The site on BioD, the ATP-dependent dethiobiotin synthetase of Methylacidiphilum, posed a problem of mixed chemistry. Its helices presented greasy side chains among charged and polar ones, with loops along the border. A binder had to cover the nonpolar surface without leaving polar groups cut off from both water and a partner.

The target sequence: MTVFITGTDTGVGKTAFSYELVKYWRTKGYDAIGLKPISTGGREDAIKLWEASDRRTSLDNLNPFYFPEPMAPAIAAELEGKFIHLMDVQKAIVHMVGSFSHVAIEGIGGWLTPLSRKWLLRDLVQILHCPVVIVAHTRLGYLNHTFLTIENILAADISIKGLILNQYASLGVVPMAIELIETRYNIPIALIDDFGKSPFRCPQWLEDAASNSL

The starting design, a 72-residue minibinder: RKFSGMSKEEREIVEKLIEIVDEGETKLFKFVMEYLQNNRNDKELVKKALKIYDKISEIFDKIRKELEELLE

The two are predicted to dock like this:
Amino acid sequence: MTVFITGTDTGVGKTAFSYELVKYWRTKGYDAIGLKPISTGGREDAIKLWEASDRRTSLDNLNPFYFPEPMAPAIAAELEGKFIHLMDVQKAIVHMVGSFSHVAIEGIGGWLTPLSRKWLLRDLVQILHCPVVIVAHTRLGYLNHTFLTIENILAADISIKGLILNQYASLGVVPMAIELIETRYNIPIALIDDFGKSPFRCPQWLEDAASNSL
Amino acid sequence: RKFSGMSKEEREIVEKLIEIVDEGETKLFKFVMEYLQNNRNDKELVKKALKIYDKISEIFDKIRKELEELLE
């Protein structure tokens, strides 16, 4: 299984979710790994995924395109005199998919984060041809960001595996929000809001058909 | 290559050729990804597929590099 983890924005909980998913898969006996192909301004996300992956490969294999400047990848790469070629990102990803049974690929920023003057994160995901998991934080304005993200993914003919609602807001709002999203898009939704406080509950739509998960 | 001092039209042609190369490499990637997913349990077949992919991808990189040098 290979899935792409995107967010409605920066800081919505992509890494926390990706970490738990990879750990879950490994506790089920899968040779699973989390990738952060592109990161800027620090390697903290890549290091967390490397830990979740039980260090099954090098950090540089998990995170081949790192730029120290804390900016959008297009800007950070240009300030360093570099250009992110989607073909080089493809090569790094195909080798990881070939080597591992379960791969979570974590995006950077939101869905339309610029990777270069020519490319957005969406364009990378289109050429990867893998389904997307969307992570959204339930902070003020999240329904608009979630609808914009879903609409753009669907318009690009990309498959949505499901939506993760990372909730830190009032529970009284979340049930109505689920209904609004489900009525409009008919996509699977899971609530995950207590990373590190409760055991991770993998959404059933991320389980393999042969899995004996419970 | 011999396109020193290119016109706008000549630059546009070279840029379109780079796009064709990138599209070809993307098709190769999609085929290999699907092939690996369908044959994941055969480790020798996976190794061979990745080795072939690397050789062909290196050829695409060389072609792209030569086309990009014409734009300099």

All structures and binding effects here came from computation, not from measurement. The binder met the site with two helices and their connecting loop. Each candidate made one or more swaps in the reference, meaning the best binder so far, beginning with the starting design.

## Candidate 1: position 50

Leu50Arg replaced a leucine on the binder's second helix that rested against target Val94 and His95. The modelled interaction became much weaker, and the swap was dropped. No reliable bound arrangement emerged, but a long, charged side chain was probably a poor match for the nonpolar surface around Val94.

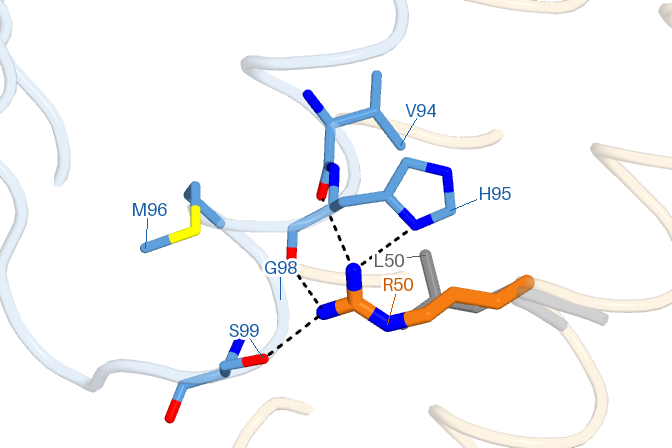
Leu50Arg near target Val94, His95 and Gly98, with the old side chain gray, the new one orange and target residues blue. The close-ups each come from a single predicted structure, whose polar contacts are dashed; only those that persist from model to model count as bonds in the text.

## Candidate 2: positions 26, 27, 34 and 64

This candidate combined Thr26Asn, Lys27Ala, Glu34Arg and Arg64His. Thr26 had leaned on target Ile127, Arg64 had grazed target His85 and Met87, and the other two had no consistent contact. Together the swaps strengthened the modelled interaction, and all were carried into the new reference.

Asn26 stayed against Ile127 and added a hydrogen bond to target Gln90, while Arg34 reached target His129. Ala27 and His64 had no steady partner. Elsewhere, binder Asp22 formed a salt bridge with target Lys118, and binder Met33 gained target Ile93 and Leu128. Broader coverage may have helped, though no single swap could be credited.

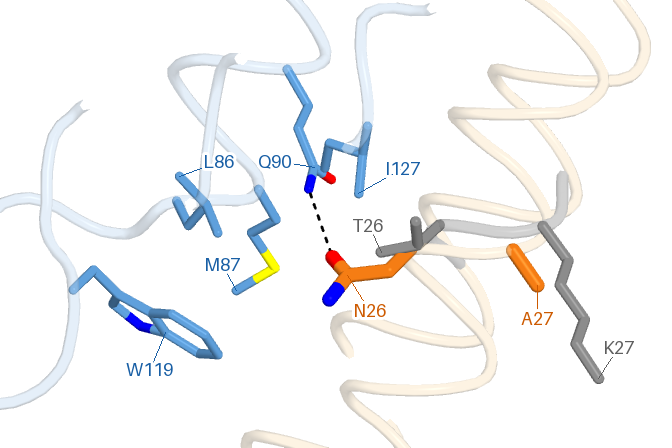
Thr26Asn and Lys27Ala, shown with target Gln90, Trp119 and Ile127.

## Candidate 3: position 29

Phe29Asn changed a ring on the first helix that lay against target Gln90, Val94, Ile127 and Leu128. The modelled interaction weakened, so the reference stood. Asn29 hydrogen-bonded to Gln90 but left the nonpolar residues, and binder Asn26 lost its own bond to Gln90. Binder Met33 and Gln37 also lost contacts. A polar bond apparently could not repay the loss of hydrophobic packing.

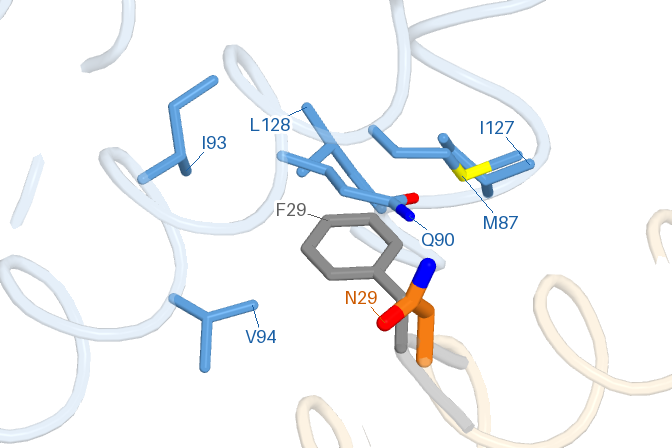
Phe29Asn among target Gln90, Val94, Ile127 and Leu128.

## Candidate 4: positions 19, 29, 36 and 37

Glu19Leu, Phe29Asn, Leu36Asn and Gln37Ile came together. Besides Phe29's packing, Leu36 had touched target Val94 and Gln37 had bonded to the backbone of target His129, while Glu19 had no regular partner. The result was a far weaker modelled interaction, and the set was discarded. No pose was dependable. Asn29 had already been costly alone, and losing more nonpolar surface and a backbone bond plausibly compounded the damage.

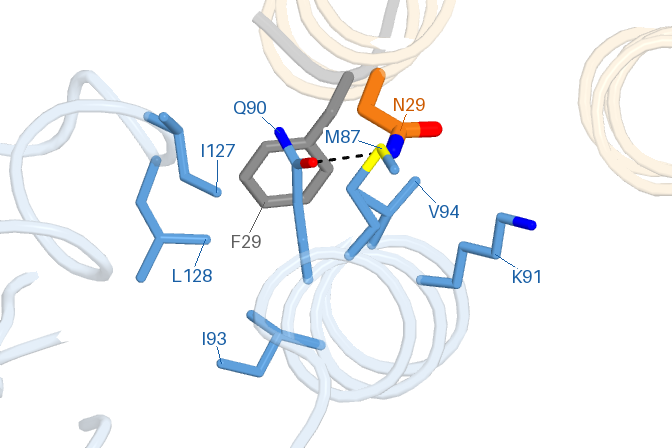
Phe29Asn with target Gln90, Ile93, Val94, Ile127 and Leu128.

## Candidate 5: position 29

Phe29Gln put a longer amide in place of the ring touching target Gln90, Val94, Ile127 and Leu128. This left the modelled interaction weaker than the reference's, and Phe29 stayed. Like asparagine, glutamine engaged only Gln90, and the same neighboring contacts disappeared. Extra reach seemed no substitute for a broad nonpolar face.

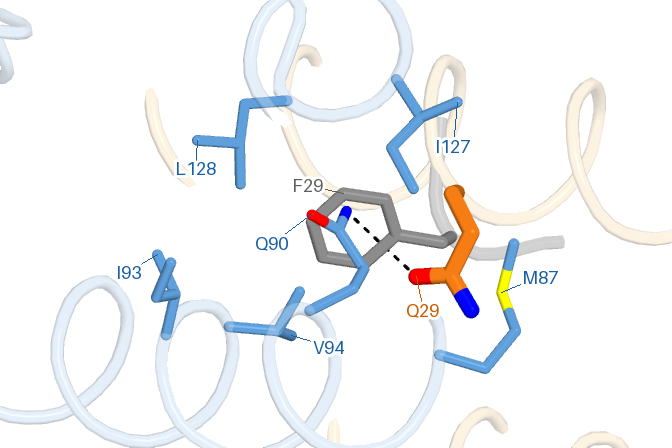
Phe29Gln beside target Gln90, Val94, Ile127 and Leu128.

## Candidate 6: position 61

Asp61Arg reversed a charge on the second helix, where the aspartate touched target Met87 and formed a salt bridge with target Lys91. The modelled interaction was essentially unchanged, and the swap was not adopted. Arg61 kept Met87 and paired with target Asp88 instead, while binder Ser57 lost its hydrogen bond to Lys91. Trading one salt bridge for another probably came out about even.

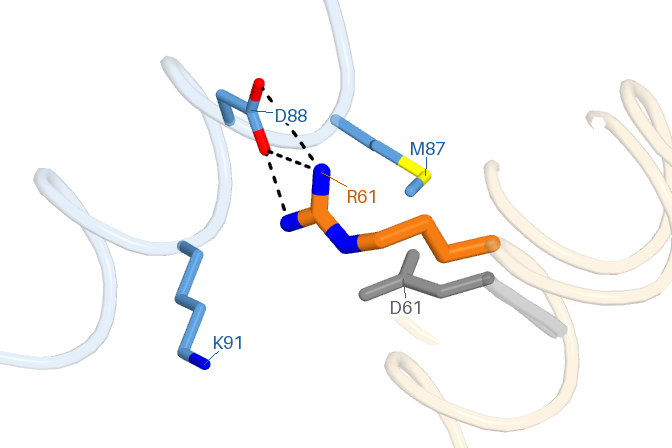
Asp61Arg near target Met87, Asp88 and Lys91.

## Candidate 7: positions 29, 33, 46 and 53

The swaps were Phe29Ser, Met33Lys, Val46Ala and Tyr53Gln. Phe29 and Met33 had shared the target patch around Val94 and Leu128, Val46 had covered target Gly98, and Tyr53 had lain against target Lys91 and Val94. The modelled interaction weakened sharply, and nothing was kept. The binder had no trustworthy placement, probably because so much hydrophobic surface vanished at once, although the individual costs could not be separated.

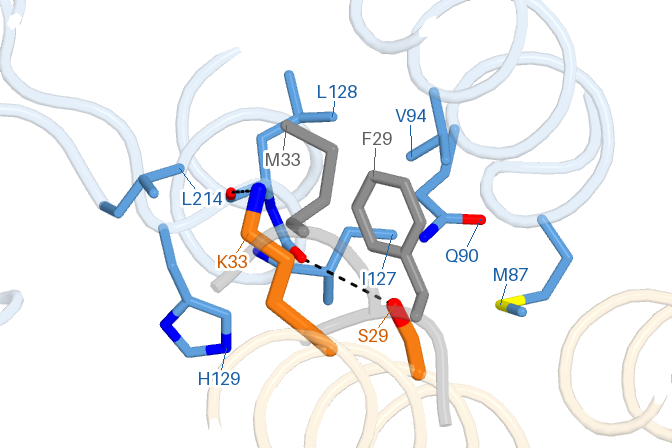
Phe29Ser and Met33Lys, shown with target Gln90, Val94, Ile127 and Leu128.

## Candidate 8: position 25

Glu25Ala shortened a first-helix side chain that rested on target Met87. A stronger modelled interaction made this the new reference. Ala25 still touched Met87, while the salt bridge from binder Asp22 to target Lys118 and the bond from binder Ser57 to target Lys91 disappeared. Those contacts did not explain the gain. Possibly alanine helped by favoring the helix or by removing a charge beside a nonpolar residue.

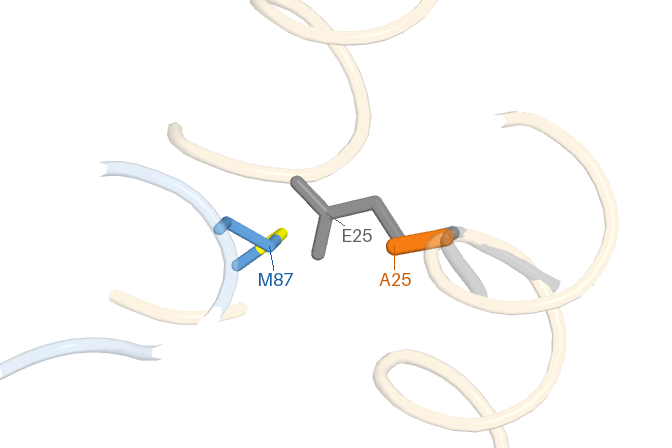
Glu25Ala next to target Met87.

## Candidate 9: positions 30 and 61

Lys30Ser was paired with Asp61Arg. In the current reference, Lys30 lay against target Ile127, and Asp61 sat near the like charge of target Asp88. The modelled interaction grew stronger, and both swaps went forward.

Ser30 hydrogen-bonded to target His129. Arg61 formed a salt bridge with Asp88, bonded to target His85 and touched target Met87. Binder Asp22 regained target Lys118 and met target Trp119, and binder Gln37 added a bond to the backbone of target Leu128. Replacing repulsion with attraction plausibly helped, but Arg61 had been neutral in an earlier background and Ser30 was never tested alone, so the credit belonged to the pair.

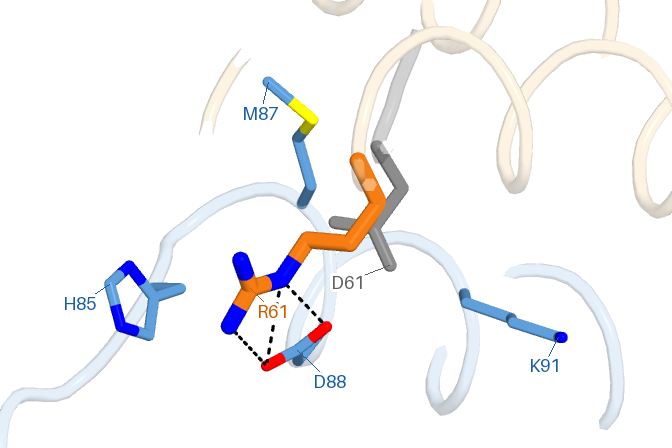
Asp61Arg with target His85, Met87, Asp88 and Lys91.

## Candidate 10: position 50

Leu50Val shortened the side chain lying on target Val94 and His95. This strengthened the modelled interaction, and the candidate became the reference. Val50 touched only Val94, but binder Phe29 now reached target Leu124 and binder Ser30 met target Ile127, while binder Arg40 stopped packing against target Ser101. A compact nonpolar residue may have let the helices settle more snugly.

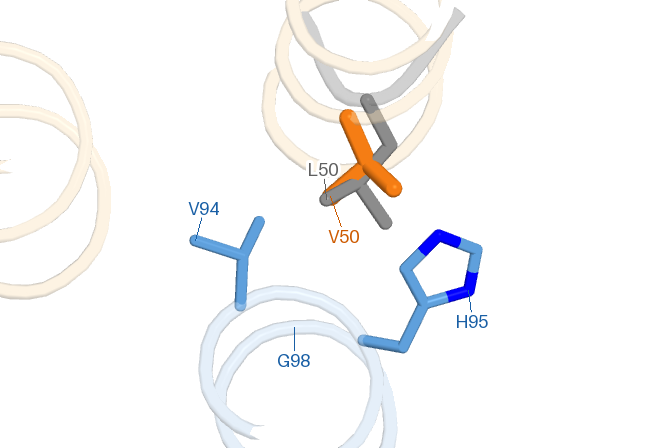
Leu50Val near target Val94, His95 and Gly98.

## Candidate 11: positions 19, 22, 37 and 61

This set comprised Glu19Leu, Asp22Asn, Gln37Met and Arg61Tyr. Glu19 had only brushed target Lys118, whereas Asp22 and Arg61 held salt bridges to target Lys118 and Asp88, and Gln37 bonded to the target backbone at Leu128 and His129. The modelled interaction came out weaker, and the reference was retained.

Leu19 remained marginal, Asn22 grazed target Met87, Met37 touched target Thr2, and Tyr61 hydrogen-bonded to Asp88. These contacts and a few gains elsewhere apparently did not replace the lost salt bridges and backbone bonds.

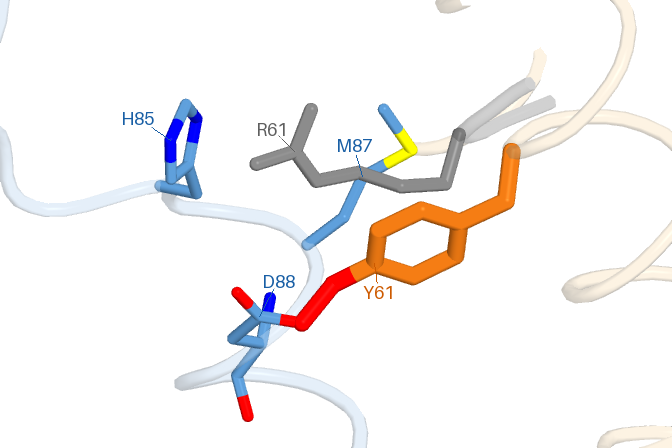
Arg61Tyr beside target His85, Met87 and Asp88.

## Candidate 12: position 40

Arg40Asn altered the binder's loop, where arginine hydrogen-bonded to target Thr2 and the backbone of target Val97, Phe100 and Ser101. The strength of the modelled interaction hardly moved, and Arg40 stayed. Asn40 retained only the Ser101 bond, while binder Leu36 gained contact with Val97. Hydrogen bonds at the edge of a site compete with water, which might explain why losing them mattered so little.

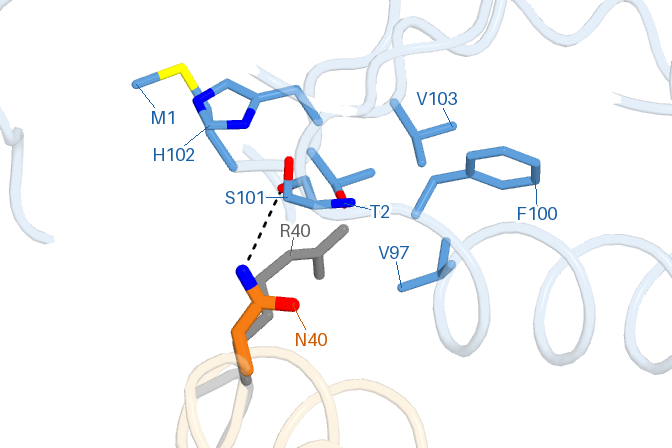
Arg40Asn near target Thr2, Val97, Phe100 and Ser101.

## Candidate 13: positions 33, 37, 50 and 53

Met33Phe, Gln37Thr, Val50Met and Tyr53Glu were made together. Met33 had covered target Ile93, Val94, Val97 and Leu128, and Gln37 had bonded to the target backbone. Val50 and Tyr53 had both touched Val94, with Tyr53 also on target Lys91. The combination weakened the modelled interaction and was set aside.

Phe33 extended to target Thr2 and Cys130, but Thr37 lost the backbone bonds. Met50 and Glu53 both left Val94 for target His95, and binder Phe29 shifted away from target Ile93, Leu124 and Ile127. Disturbed central packing was a likely cause, though no one swap could be blamed.

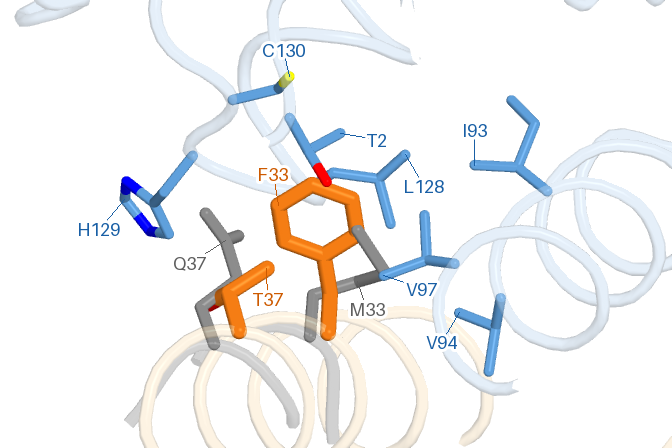
Met33Phe and Gln37Thr with target Thr2, Val94, Val97, Leu128 and His129.

## Candidate 14: position 50

Val50Met, now on its own, lengthened the residue touching target Val94. The modelled interaction was weaker for it, so valine remained. Met50 lay against target His95 and Gly98 instead of Val94. Together with the leucine and arginine results, this suggested that the position suited a short nonpolar side chain aimed at Val94.

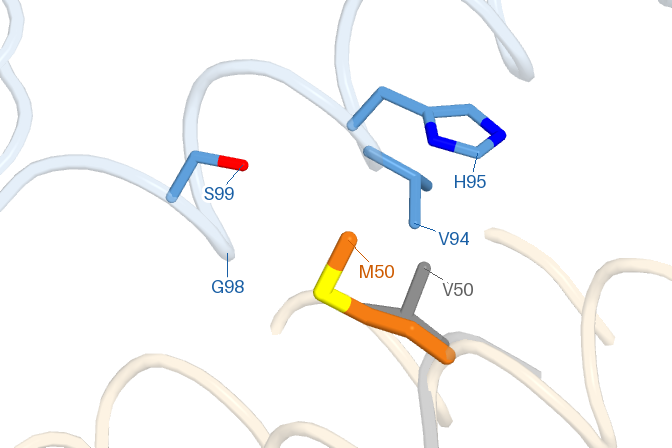
Val50Met beside target Val94, His95 and Gly98.

## Candidate 15: position 29

Phe29Leu put an aliphatic side chain where the ring touched target Gln90, Ile93, Val94, Leu124, Ile127 and Leu128. The modelled interaction became far weaker, and the swap was rejected. Leu29 reached only Gln90 and Ile127, and binder Ser30, Val32 and Met33 also lost packing. Hydrophobicity alone seemed insufficient, with the ring's size and shape probably needed to span the patch.

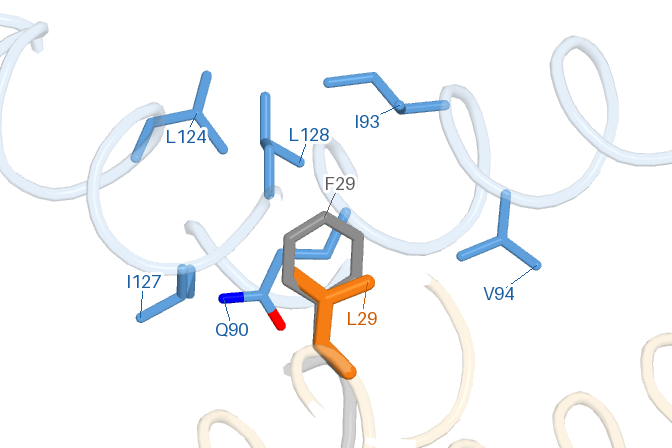
Phe29Leu among target Gln90, Ile93, Val94, Leu124, Ile127 and Leu128.

## Candidate 16: position 26

Asn26Leu replaced the amide that bonded to target Gln90 and rested on target Ile127. A much weaker modelled interaction followed, and Asn26 was kept. Leu26 touched Ile127 and target Trp119 but could not hydrogen-bond to Gln90. Despite some gains elsewhere, binder Asp22 lost both Trp119 and target Lys118. The leucine may have crowded that neighbor while depriving Gln90 of a partner.

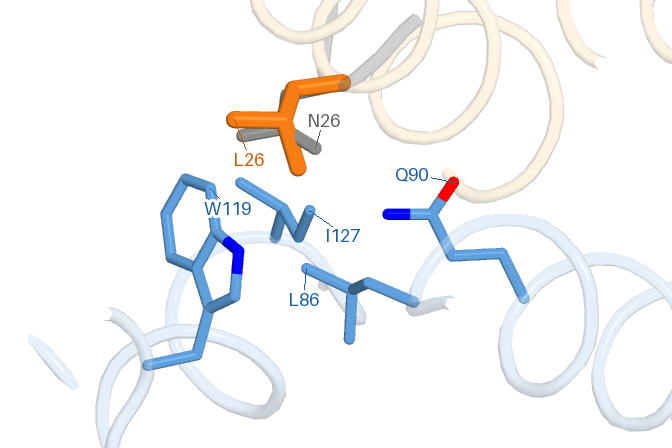
Asn26Leu near target Gln90, Trp119 and Ile127.

## Candidate 17: position 53

Tyr53Arg exchanged the second-helix ring lying against target Lys91 and Val94. This greatly weakened the modelled interaction, leaving the reference in place. Arg53 bonded to target Gln90 and the backbone of target Met87 but left Val94, and binder Val32 and Met33 each lost packing. Uncovering Val94 and bringing a positive charge beside Lys91 probably outweighed the new bonds.

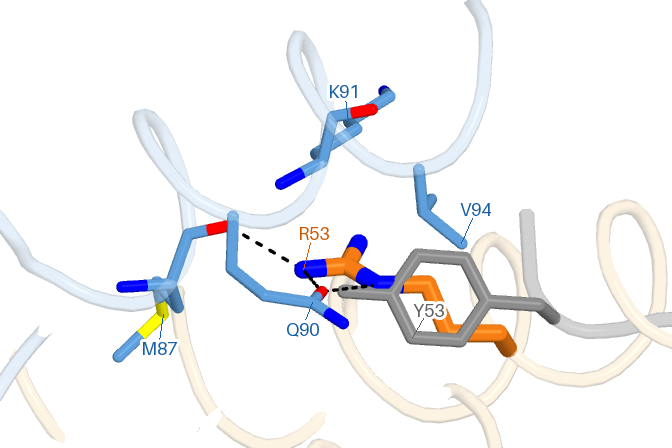
Tyr53Arg with target Met87, Gln90, Lys91 and Val94.

## Candidate 18: positions 29 and 36

Phe29Leu was combined with Leu36Tyr. Phe29 had spanned the target's hydrophobic patch, while Leu36 only skimmed target Val94, Val97 and Gly98. The modelled interaction was far weaker, and neither swap was kept. No convincing pose emerged. Leu29 had been very costly alone and could account for the result, so Tyr36's own effect remained unclear.

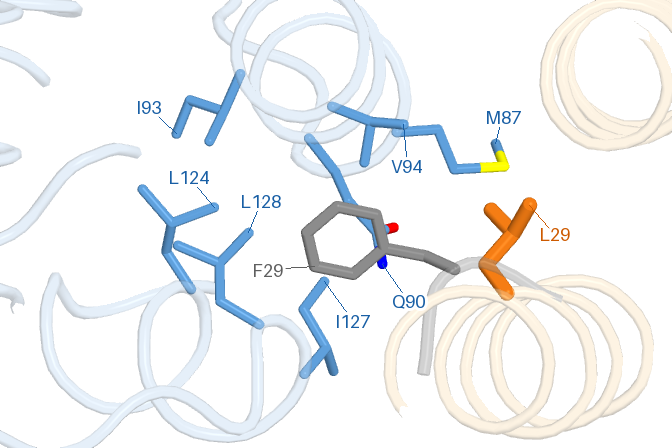
Phe29Leu, shown with target Gln90, Val94, Leu124, Ile127 and Leu128.

## The final design and what the target favored

The best design overall was candidate 10, which carried Glu25Ala, Thr26Asn, Lys27Ala, Lys30Ser, Glu34Arg, Leu50Val, Asp61Arg and Arg64His. Its modelled interaction was far stronger than the starting design's, and its interface was predicted with confidence.

The final sequence: RKFSGMSKEEREIVEKLIEIVDEGANALFSFVMRYLQNNRNDKELVKKAVKIYDKISEIFRKIHKELEELLE

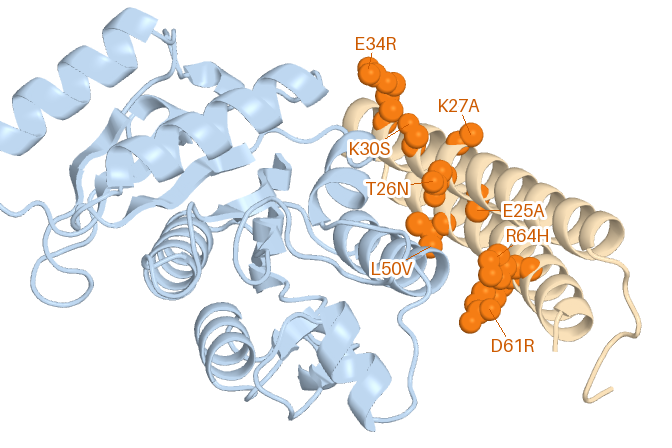
The whole final complex, with the target pale blue, the binder pale orange and side chains that differ from the start as orange spheres.

The predictions favored a well-fitted hydrophobic center over target Ile93, Val94, Leu124, Ile127 and Leu128. On the binder, that meant phenylalanine at 29, tyrosine at 53 and a compact valine at 50. Met33 completed the packing, though it was never varied alone.

Around that center, the predictions favored binder Asn26 bonded to target Gln90 and alanine at 25 beside target Met87. With less certain individual value, they supported binder Ser30 and Arg34 at target His129, binder Gln37 on the adjacent backbone, and binder Asp22 and Arg61 opposite target Lys118 and Asp88. Loop position 40 accepted either arginine or asparagine.

The choices to avoid, by these predictions, were smaller or polar residues at binder position 29, long ones at 50, leucine at 26 and arginine at 53. New hydrogen bonds did not compensate for leaving the target's nonpolar center uncovered.